# A minibinder against a DUF3795 domain-containing protein

The starting design is an 80-residue helical minibinder set against a DUF3795 domain-containing protein from the Terrabacteria group. All structures and binding effects here are computed predictions, not experimental findings.

Target sequence: MKRELGIARCGLACCLCTADCQGCRSDGCAGAAWCENRRCSEEKGFGGCYECSVSCEKGLLKKMKPQAFKAFVARYGAEELMDCLERNEKDGIVYHRDGITGDYDGFDDMETLIRFIREGKKP

Starting design: GNHMSYKEILDELERLIKAGEHSKDDIKAKVSQYHHQLSEPGMIQLANDGVKLAKKHAGDKADEVAKNVAEAVWDVLINN

The binder's Gln37 and Ser39, at the end of helix 2 and in the following loop, form backbone hydrogen bonds with target Thr101 and Gly99. In helix 3, Glu40 makes a salt bridge with target Lys65, Pro41 rests against target Cys17 and His96, and Ile44 and Asn48 meet target Ala30. Helix 4 lays Ala70 and Trp74 against target Trp34, with Leu77 and Ile78 reaching target Leu60 and Gly59.

## Trial 1: Ile9Val and Ile78Val

Ile9Val with Ile78Val ranks lower than the start. Both shorten a hydrophobic side chain. Position 9 loses a faint contact with target Ile100, while Val78 keeps target Gly59 and adds Lys62. Binder Ser39 also loses its hydrogen bond to target His96, which may contribute.

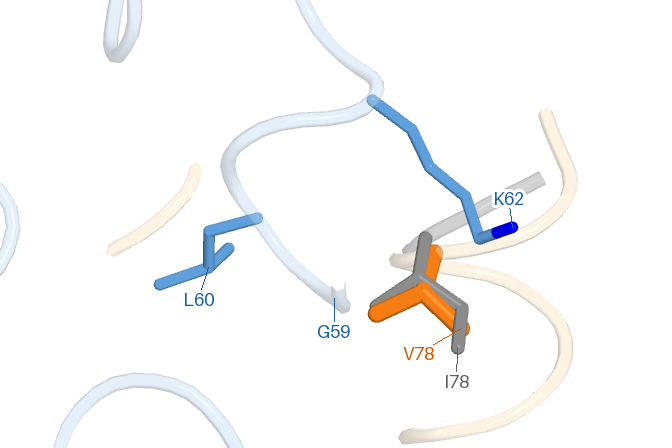
Ile78Val beside target Gly59, Leu60 and Lys62, with the old side chain gray, the new one orange and target residues blue. These views use one predicted model apiece and draw its polar contacts as dashes; only those that persist from model to model count as bonds in the text.

## Trial 2: Ser5Val

Ser5Val leaves predicted affinity about the same and is not kept. This loop serine only grazes target Ile100, and valine makes no lasting contact.

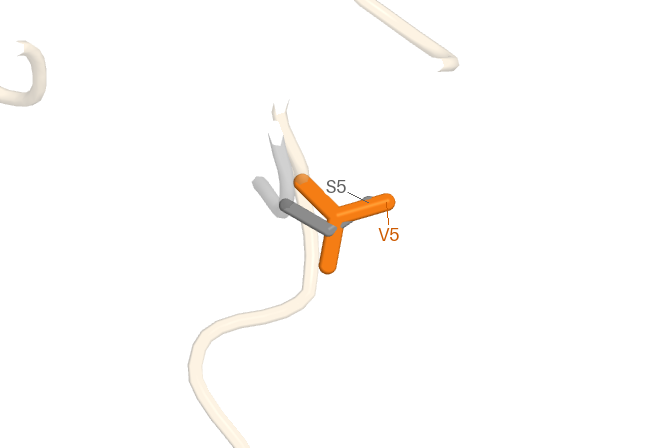
Ser5Val, with no target residue near enough to draw.

## Trial 3: Leu38Thr and Trp74Ser

Leu38Thr with Trp74Ser is predicted to bind far worse, and the binder cannot be placed reliably. Leu38 had brushed target Gly99 to Thr101, and Trp74 lay against target Trp34 and Cys35. Both replacements trade hydrophobic bulk for a hydroxyl, and either could be responsible.

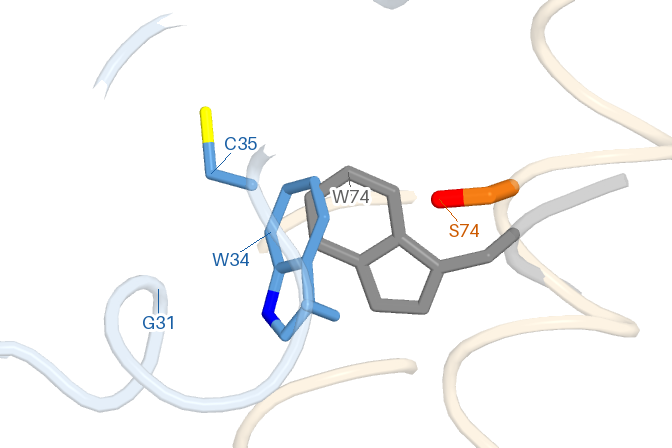
Trp74Ser with target Gly31, Trp34 and Cys35.

## Trial 4: Gln45Met and Trp74Ala

Together, Gln45Met and Trp74Ala are computed to be roughly neutral and are not adopted. Met45 settles against target Ala19 and Gly99, while Ala74 keeps target Trp34 but loses Cys35. Either the large ring is dispensable or methionine offsets its loss.

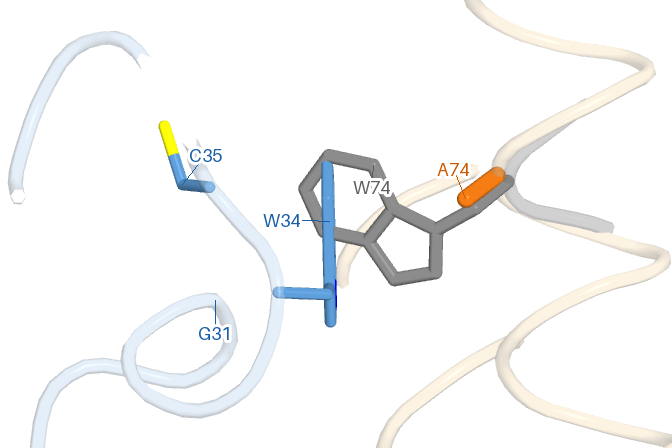
Trp74Ala with target Gly31, Trp34 and Cys35.

## Trial 5: Glu40Tyr and Gln45Val

With Glu40Tyr and Gln45Val, predicted affinity decreases sharply. No dependable complex emerges. Tyrosine lacks the charge that paired Glu40 with target Lys65, a plausible cost, though valine near target Ala19 may also suit helix 3 poorly.

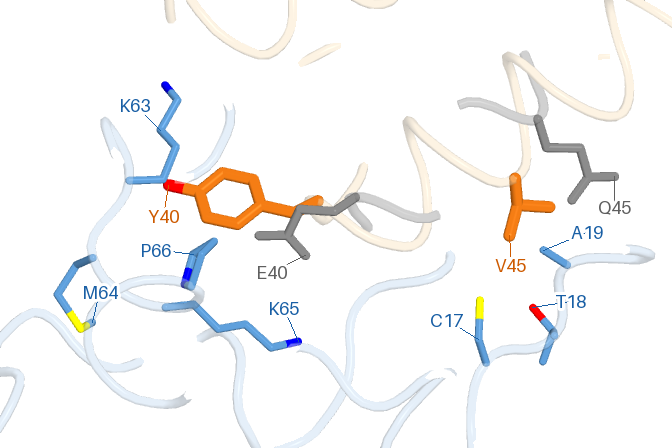
Glu40Tyr and Gln45Val with target Ala19, Lys63 and Lys65.

## Trial 6: Ser39Asp and Asn79Met

The combination of Ser39Asp and Asn79Met is expected to hurt. Asp39 gains a salt bridge with target Lys65 but loses serine's side-chain hydrogen bond to the target Gly99 backbone and lies near target Asp105. Those costs may outweigh the new pairing. Position 79 also gives up a marginal contact with target Lys62.

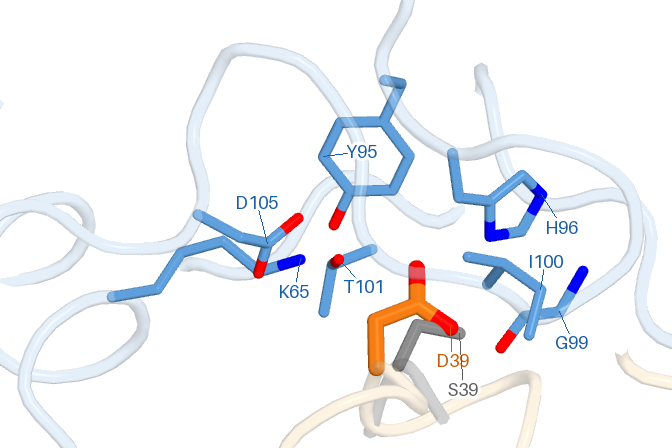
Ser39Asp among target Lys65, His96, Gly99 and Asp105.

## Trial 7: Gln37Val, Ala70Arg and Leu77Ser

Gln37Val, Ala70Arg and Leu77Ser together rank far lower, leaving the binder's placement uncertain. Valine might disturb the backbone pairing with target Thr101, arginine might crowd target Trp34, and serine removes hydrophobic cover from target Leu60. Their effects cannot be separated.

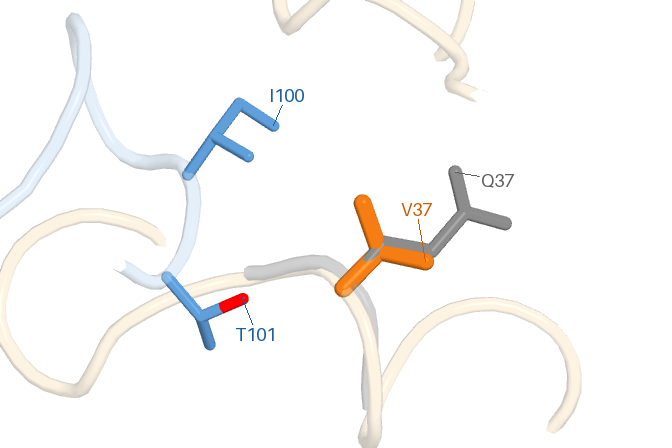
Gln37Val beside target Ile100 and Thr101.

## Trial 8: Glu40Asp and Ala70Val

Glu40Asp with Ala70Val is predicted to bind better and becomes the working design. The shorter acid moves its salt bridge from target Lys65 to Lys63, touches Pro66 and no longer sits close to Asp105. Val70 offers target Trp34 more hydrophobic surface. Reduced repulsion or fuller packing could explain the gain.

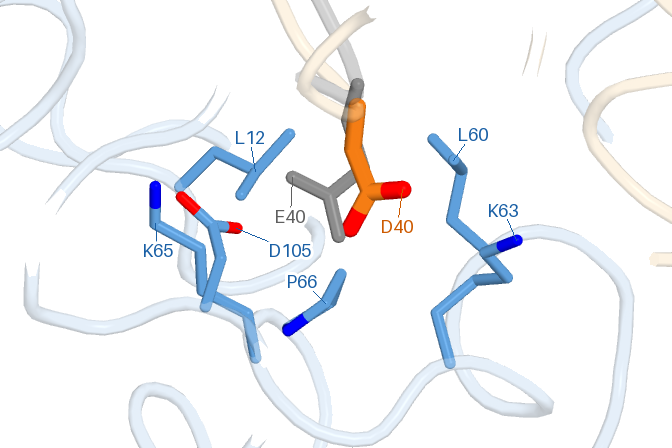
Glu40Asp among target Lys63, Lys65, Pro66 and Asp105.

## Trial 9: Ile44Pro

Ile44Pro is computed to be strongly unfavorable. Ile44 only skims target Leu12, Cys29 and Leu60, so the likelier cause is proline distorting helix 3. Consistent with that, binder Pro41 loses target Leu12 and Tyr95, and binder Val51 loses target Ala30.

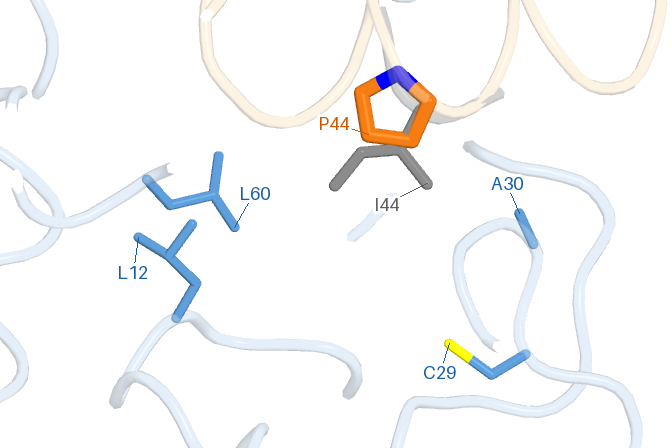
Ile44Pro with target Leu12, Cys29, Ala30 and Leu60.

## Trial 10: Lys67Phe and Ile78His

Predicted affinity decreases greatly with Lys67Phe and Ile78His. Lys67 had leaned on target Trp34, and Ile78 on target Gly59. Polar histidine may fit the latter patch poorly, but without a trustworthy modelled complex the cause stays open.

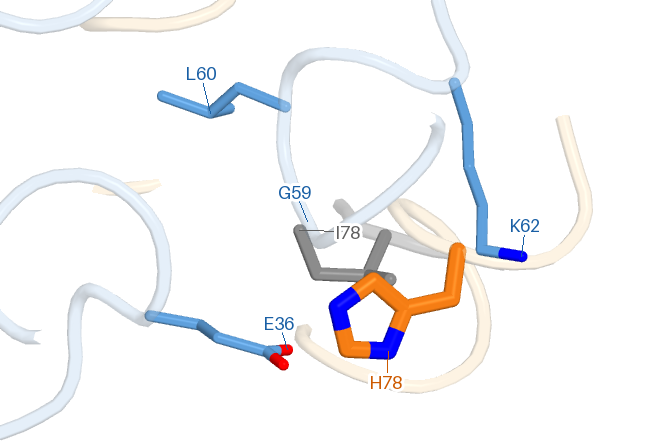
Ile78His near target Gly59, Leu60 and Lys62.

## Trial 11: Leu38Lys, Ser39Ala and Asp40Glu

The variant carrying Leu38Lys, Ser39Ala and Asp40Glu ranks far lower and has no well-defined placement. Alanine removes the hydroxyl that bonds to the target Gly99 backbone, and lysine brings charge near target Ile100. Since the start accommodates Glu40, the loop replacements are the likelier cause.

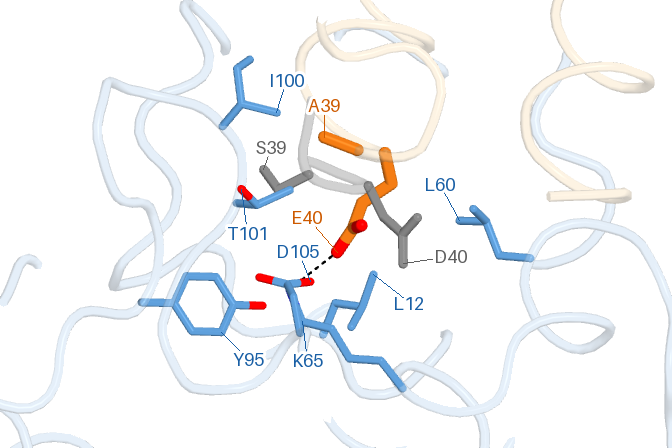
Asp40Glu and Ser39Ala with target Lys65, Thr101 and Asp105.

## Trial 12: Leu38Ile, Gln45Arg and Lys52Ala

Combining Leu38Ile, Gln45Arg and Lys52Ala is expected to hurt. Ile38 keeps leucine's light contacts, Arg45 exchanges packing against target Ala19 for a salt bridge with Asp98, and Ala52 no longer reaches target Asp20. Binder Trp74 also loses its hydrogen bond to the target Trp34 backbone. The new bridge apparently does not cover the losses.

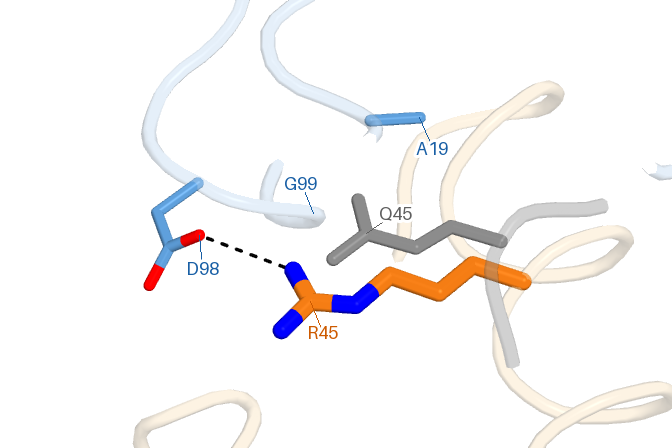
Gln45Arg with target Ala19, Asp98 and Gly99.

## Trial 13: Pro41Asp

Predicted affinity increases with Pro41Asp, which enters the working design. Aspartate preserves proline's contacts with target Leu12 and Tyr95, adding a hydrogen bond to that tyrosine and a salt bridge with target Lys65. These seem to outweigh repulsion from nearby target Asp105. Farther along helix 3, Gln45 now bonds to target Asp98 and Lys52 pairs with target Asp20.

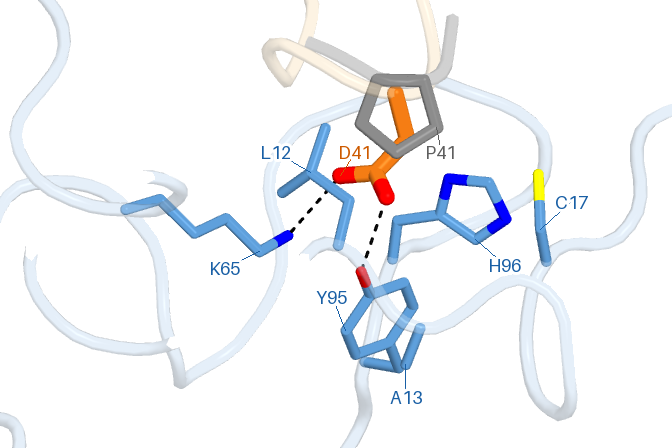
Pro41Asp among target Leu12, Lys65 and Tyr95.

## Trial 14: Asn48Lys and Trp74Tyr

Asn48Lys with Trp74Tyr ranks about level, so the working design stands. Lys48 trades a hydrogen bond to the target Ala30 backbone for contact with target Cys21 and Trp34. Tyr74 stays against target Trp34 and reaches Leu60 but lacks tryptophan's hydrogen bond. New packing may balance the lost bonds.

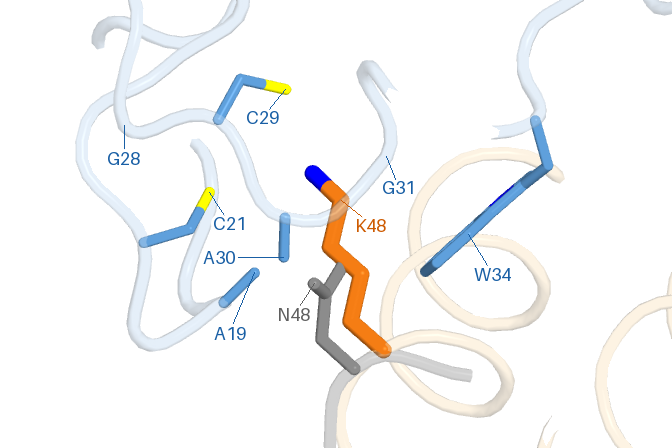
Asn48Lys with target Cys21, Ala30 and Trp34.

## Trial 15: Gln45His and Lys67Asp

Gln45His plus Lys67Asp is computed to be unfavorable. His45 touches target Cys17 and Ala19 but forfeits the hydrogen bond to Asp98. Asp67, lacking lysine's long aliphatic stem, loses target Trp34. Either loss could matter.

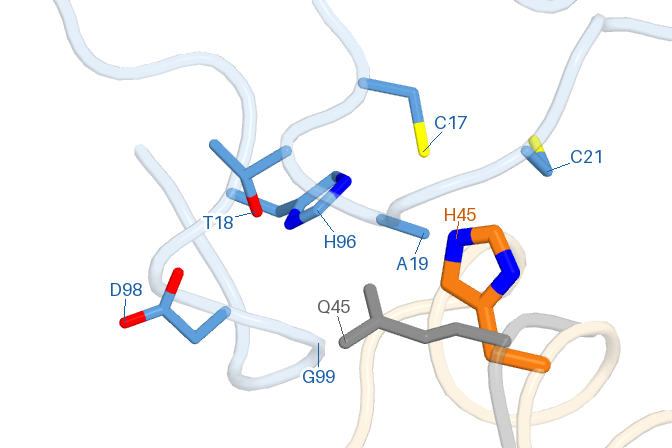
Gln45His with target Cys17, Ala19 and Asp98.

## Trial 16: Asp41Tyr

With Asp41Tyr, the design is predicted to bind far worse. Tyrosine packs broadly and bonds to the backbone of target Leu12, Ala13 and Cys14, yet gives up the salt bridge to target Lys65 and the hydrogen bond to Tyr95. Binder Gln45 and Asn48 also lose hydrogen bonds, suggesting that the ring displaces helix 3.

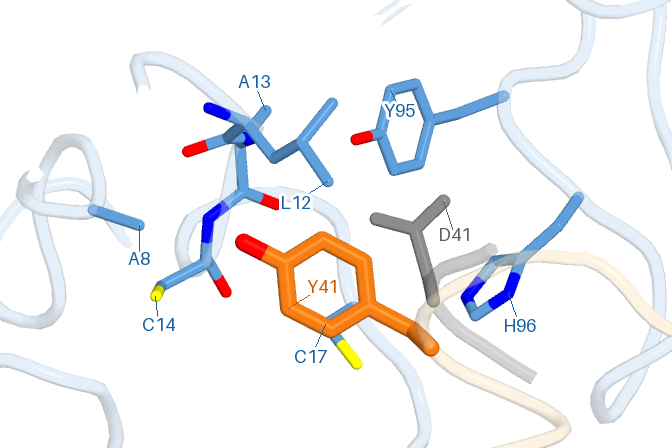
Asp41Tyr among target Leu12, Ala13, Cys14 and Tyr95.

## Trial 17: Asp40Glu, Ala47Ile and Lys67Tyr

Asp40Glu, Ala47Ile and Lys67Tyr together are expected to help, and all join the working design. Glu40 lies against target Leu60, Lys63 and Pro66, although it loses the salt bridge and approaches target Asp105. Ile47 reaches target Ala30, where alanine had no stable contact. Tyr67 sets a ring against target Trp34, to which binder Glu71 now hydrogen-bonds. Better packing is a plausible cause, but no replacement is isolated.

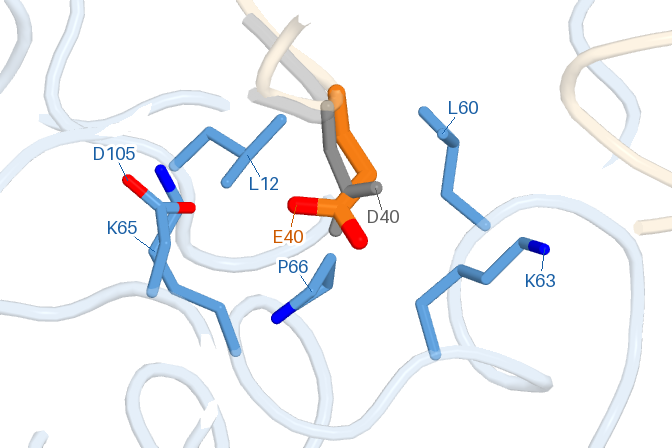
Asp40Glu among target Leu60, Lys63, Pro66 and Asp105.

## Trial 18: Met4Leu, Ile47Ala and Tyr67Arg

Met4Leu, Ile47Ala and Tyr67Arg together rank lower and are dropped. Position 4 still just brushes target Ile100, while Ala47 retains little contact with target Ala30. Arg67 stays against target Trp34, but the hydrogen bond from binder Glu71 disappears. The cost probably lies at position 47, 67 or both.

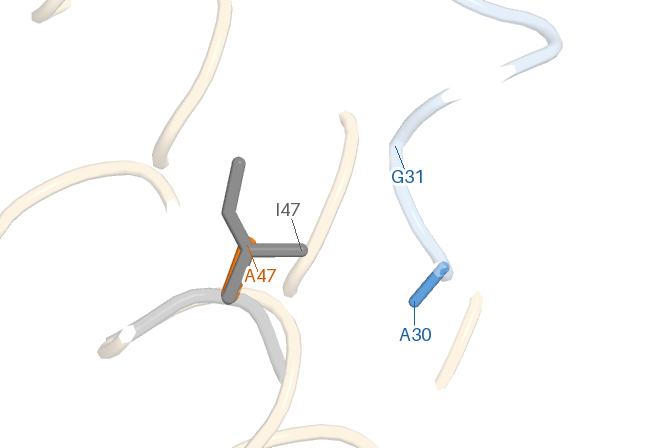
Ile47Ala beside target Ala30 and Gly31.

## The design with Pro41Asp, Ala47Ile, Lys67Tyr and Ala70Val

The best design overall comes from trial 17. It ranks far higher than the start, and its interface is confidently predicted. Position 40 has returned to glutamate.

Final sequence: GNHMSYKEILDELERLIKAGEHSKDDIKAKVSQYHHQLSEDGMIQLINDGVKLAKKHAGDKADEVAYNVVEAVWDVLINN

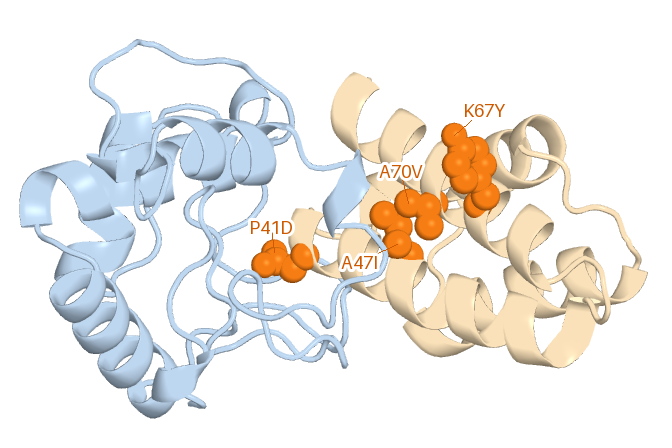
The final complex, with the target pale blue, the binder pale orange and side chains that differ from the start as orange spheres.

## What the target wants from a binder

The predictions favor a binder whose Gln37 and Ser39 pair with the backbone of target Thr101 and Gly99, with serine's hydroxyl preserved. The clearest single gain is a small acid at position 41, facing target Lys65 and Tyr95. Position 40 takes either aspartate or glutamate, depending on its neighbors. Along helix 3, the favored design offers Gln45 to target Thr18 and Asp98, and Lys52 to target Asp20.

Nonpolar packing carries much of the remaining modelled interface. Binder Ile47 and Val51 cover target Ala30, binder Tyr67, Val70 and Trp74 surround target Trp34, and binder Leu77 and Ile78 meet target Leu60. These preferences rest on combined replacements or on contacts alone, and position 74 accepts alanine or tyrosine in some combinations.

The predictions argue against proline at position 44 and tyrosine at 41, however extensive its contacts look. Less firmly, they discourage replacing binder Leu38, Ser39 or Ile78, since every combination that does so ranks lower.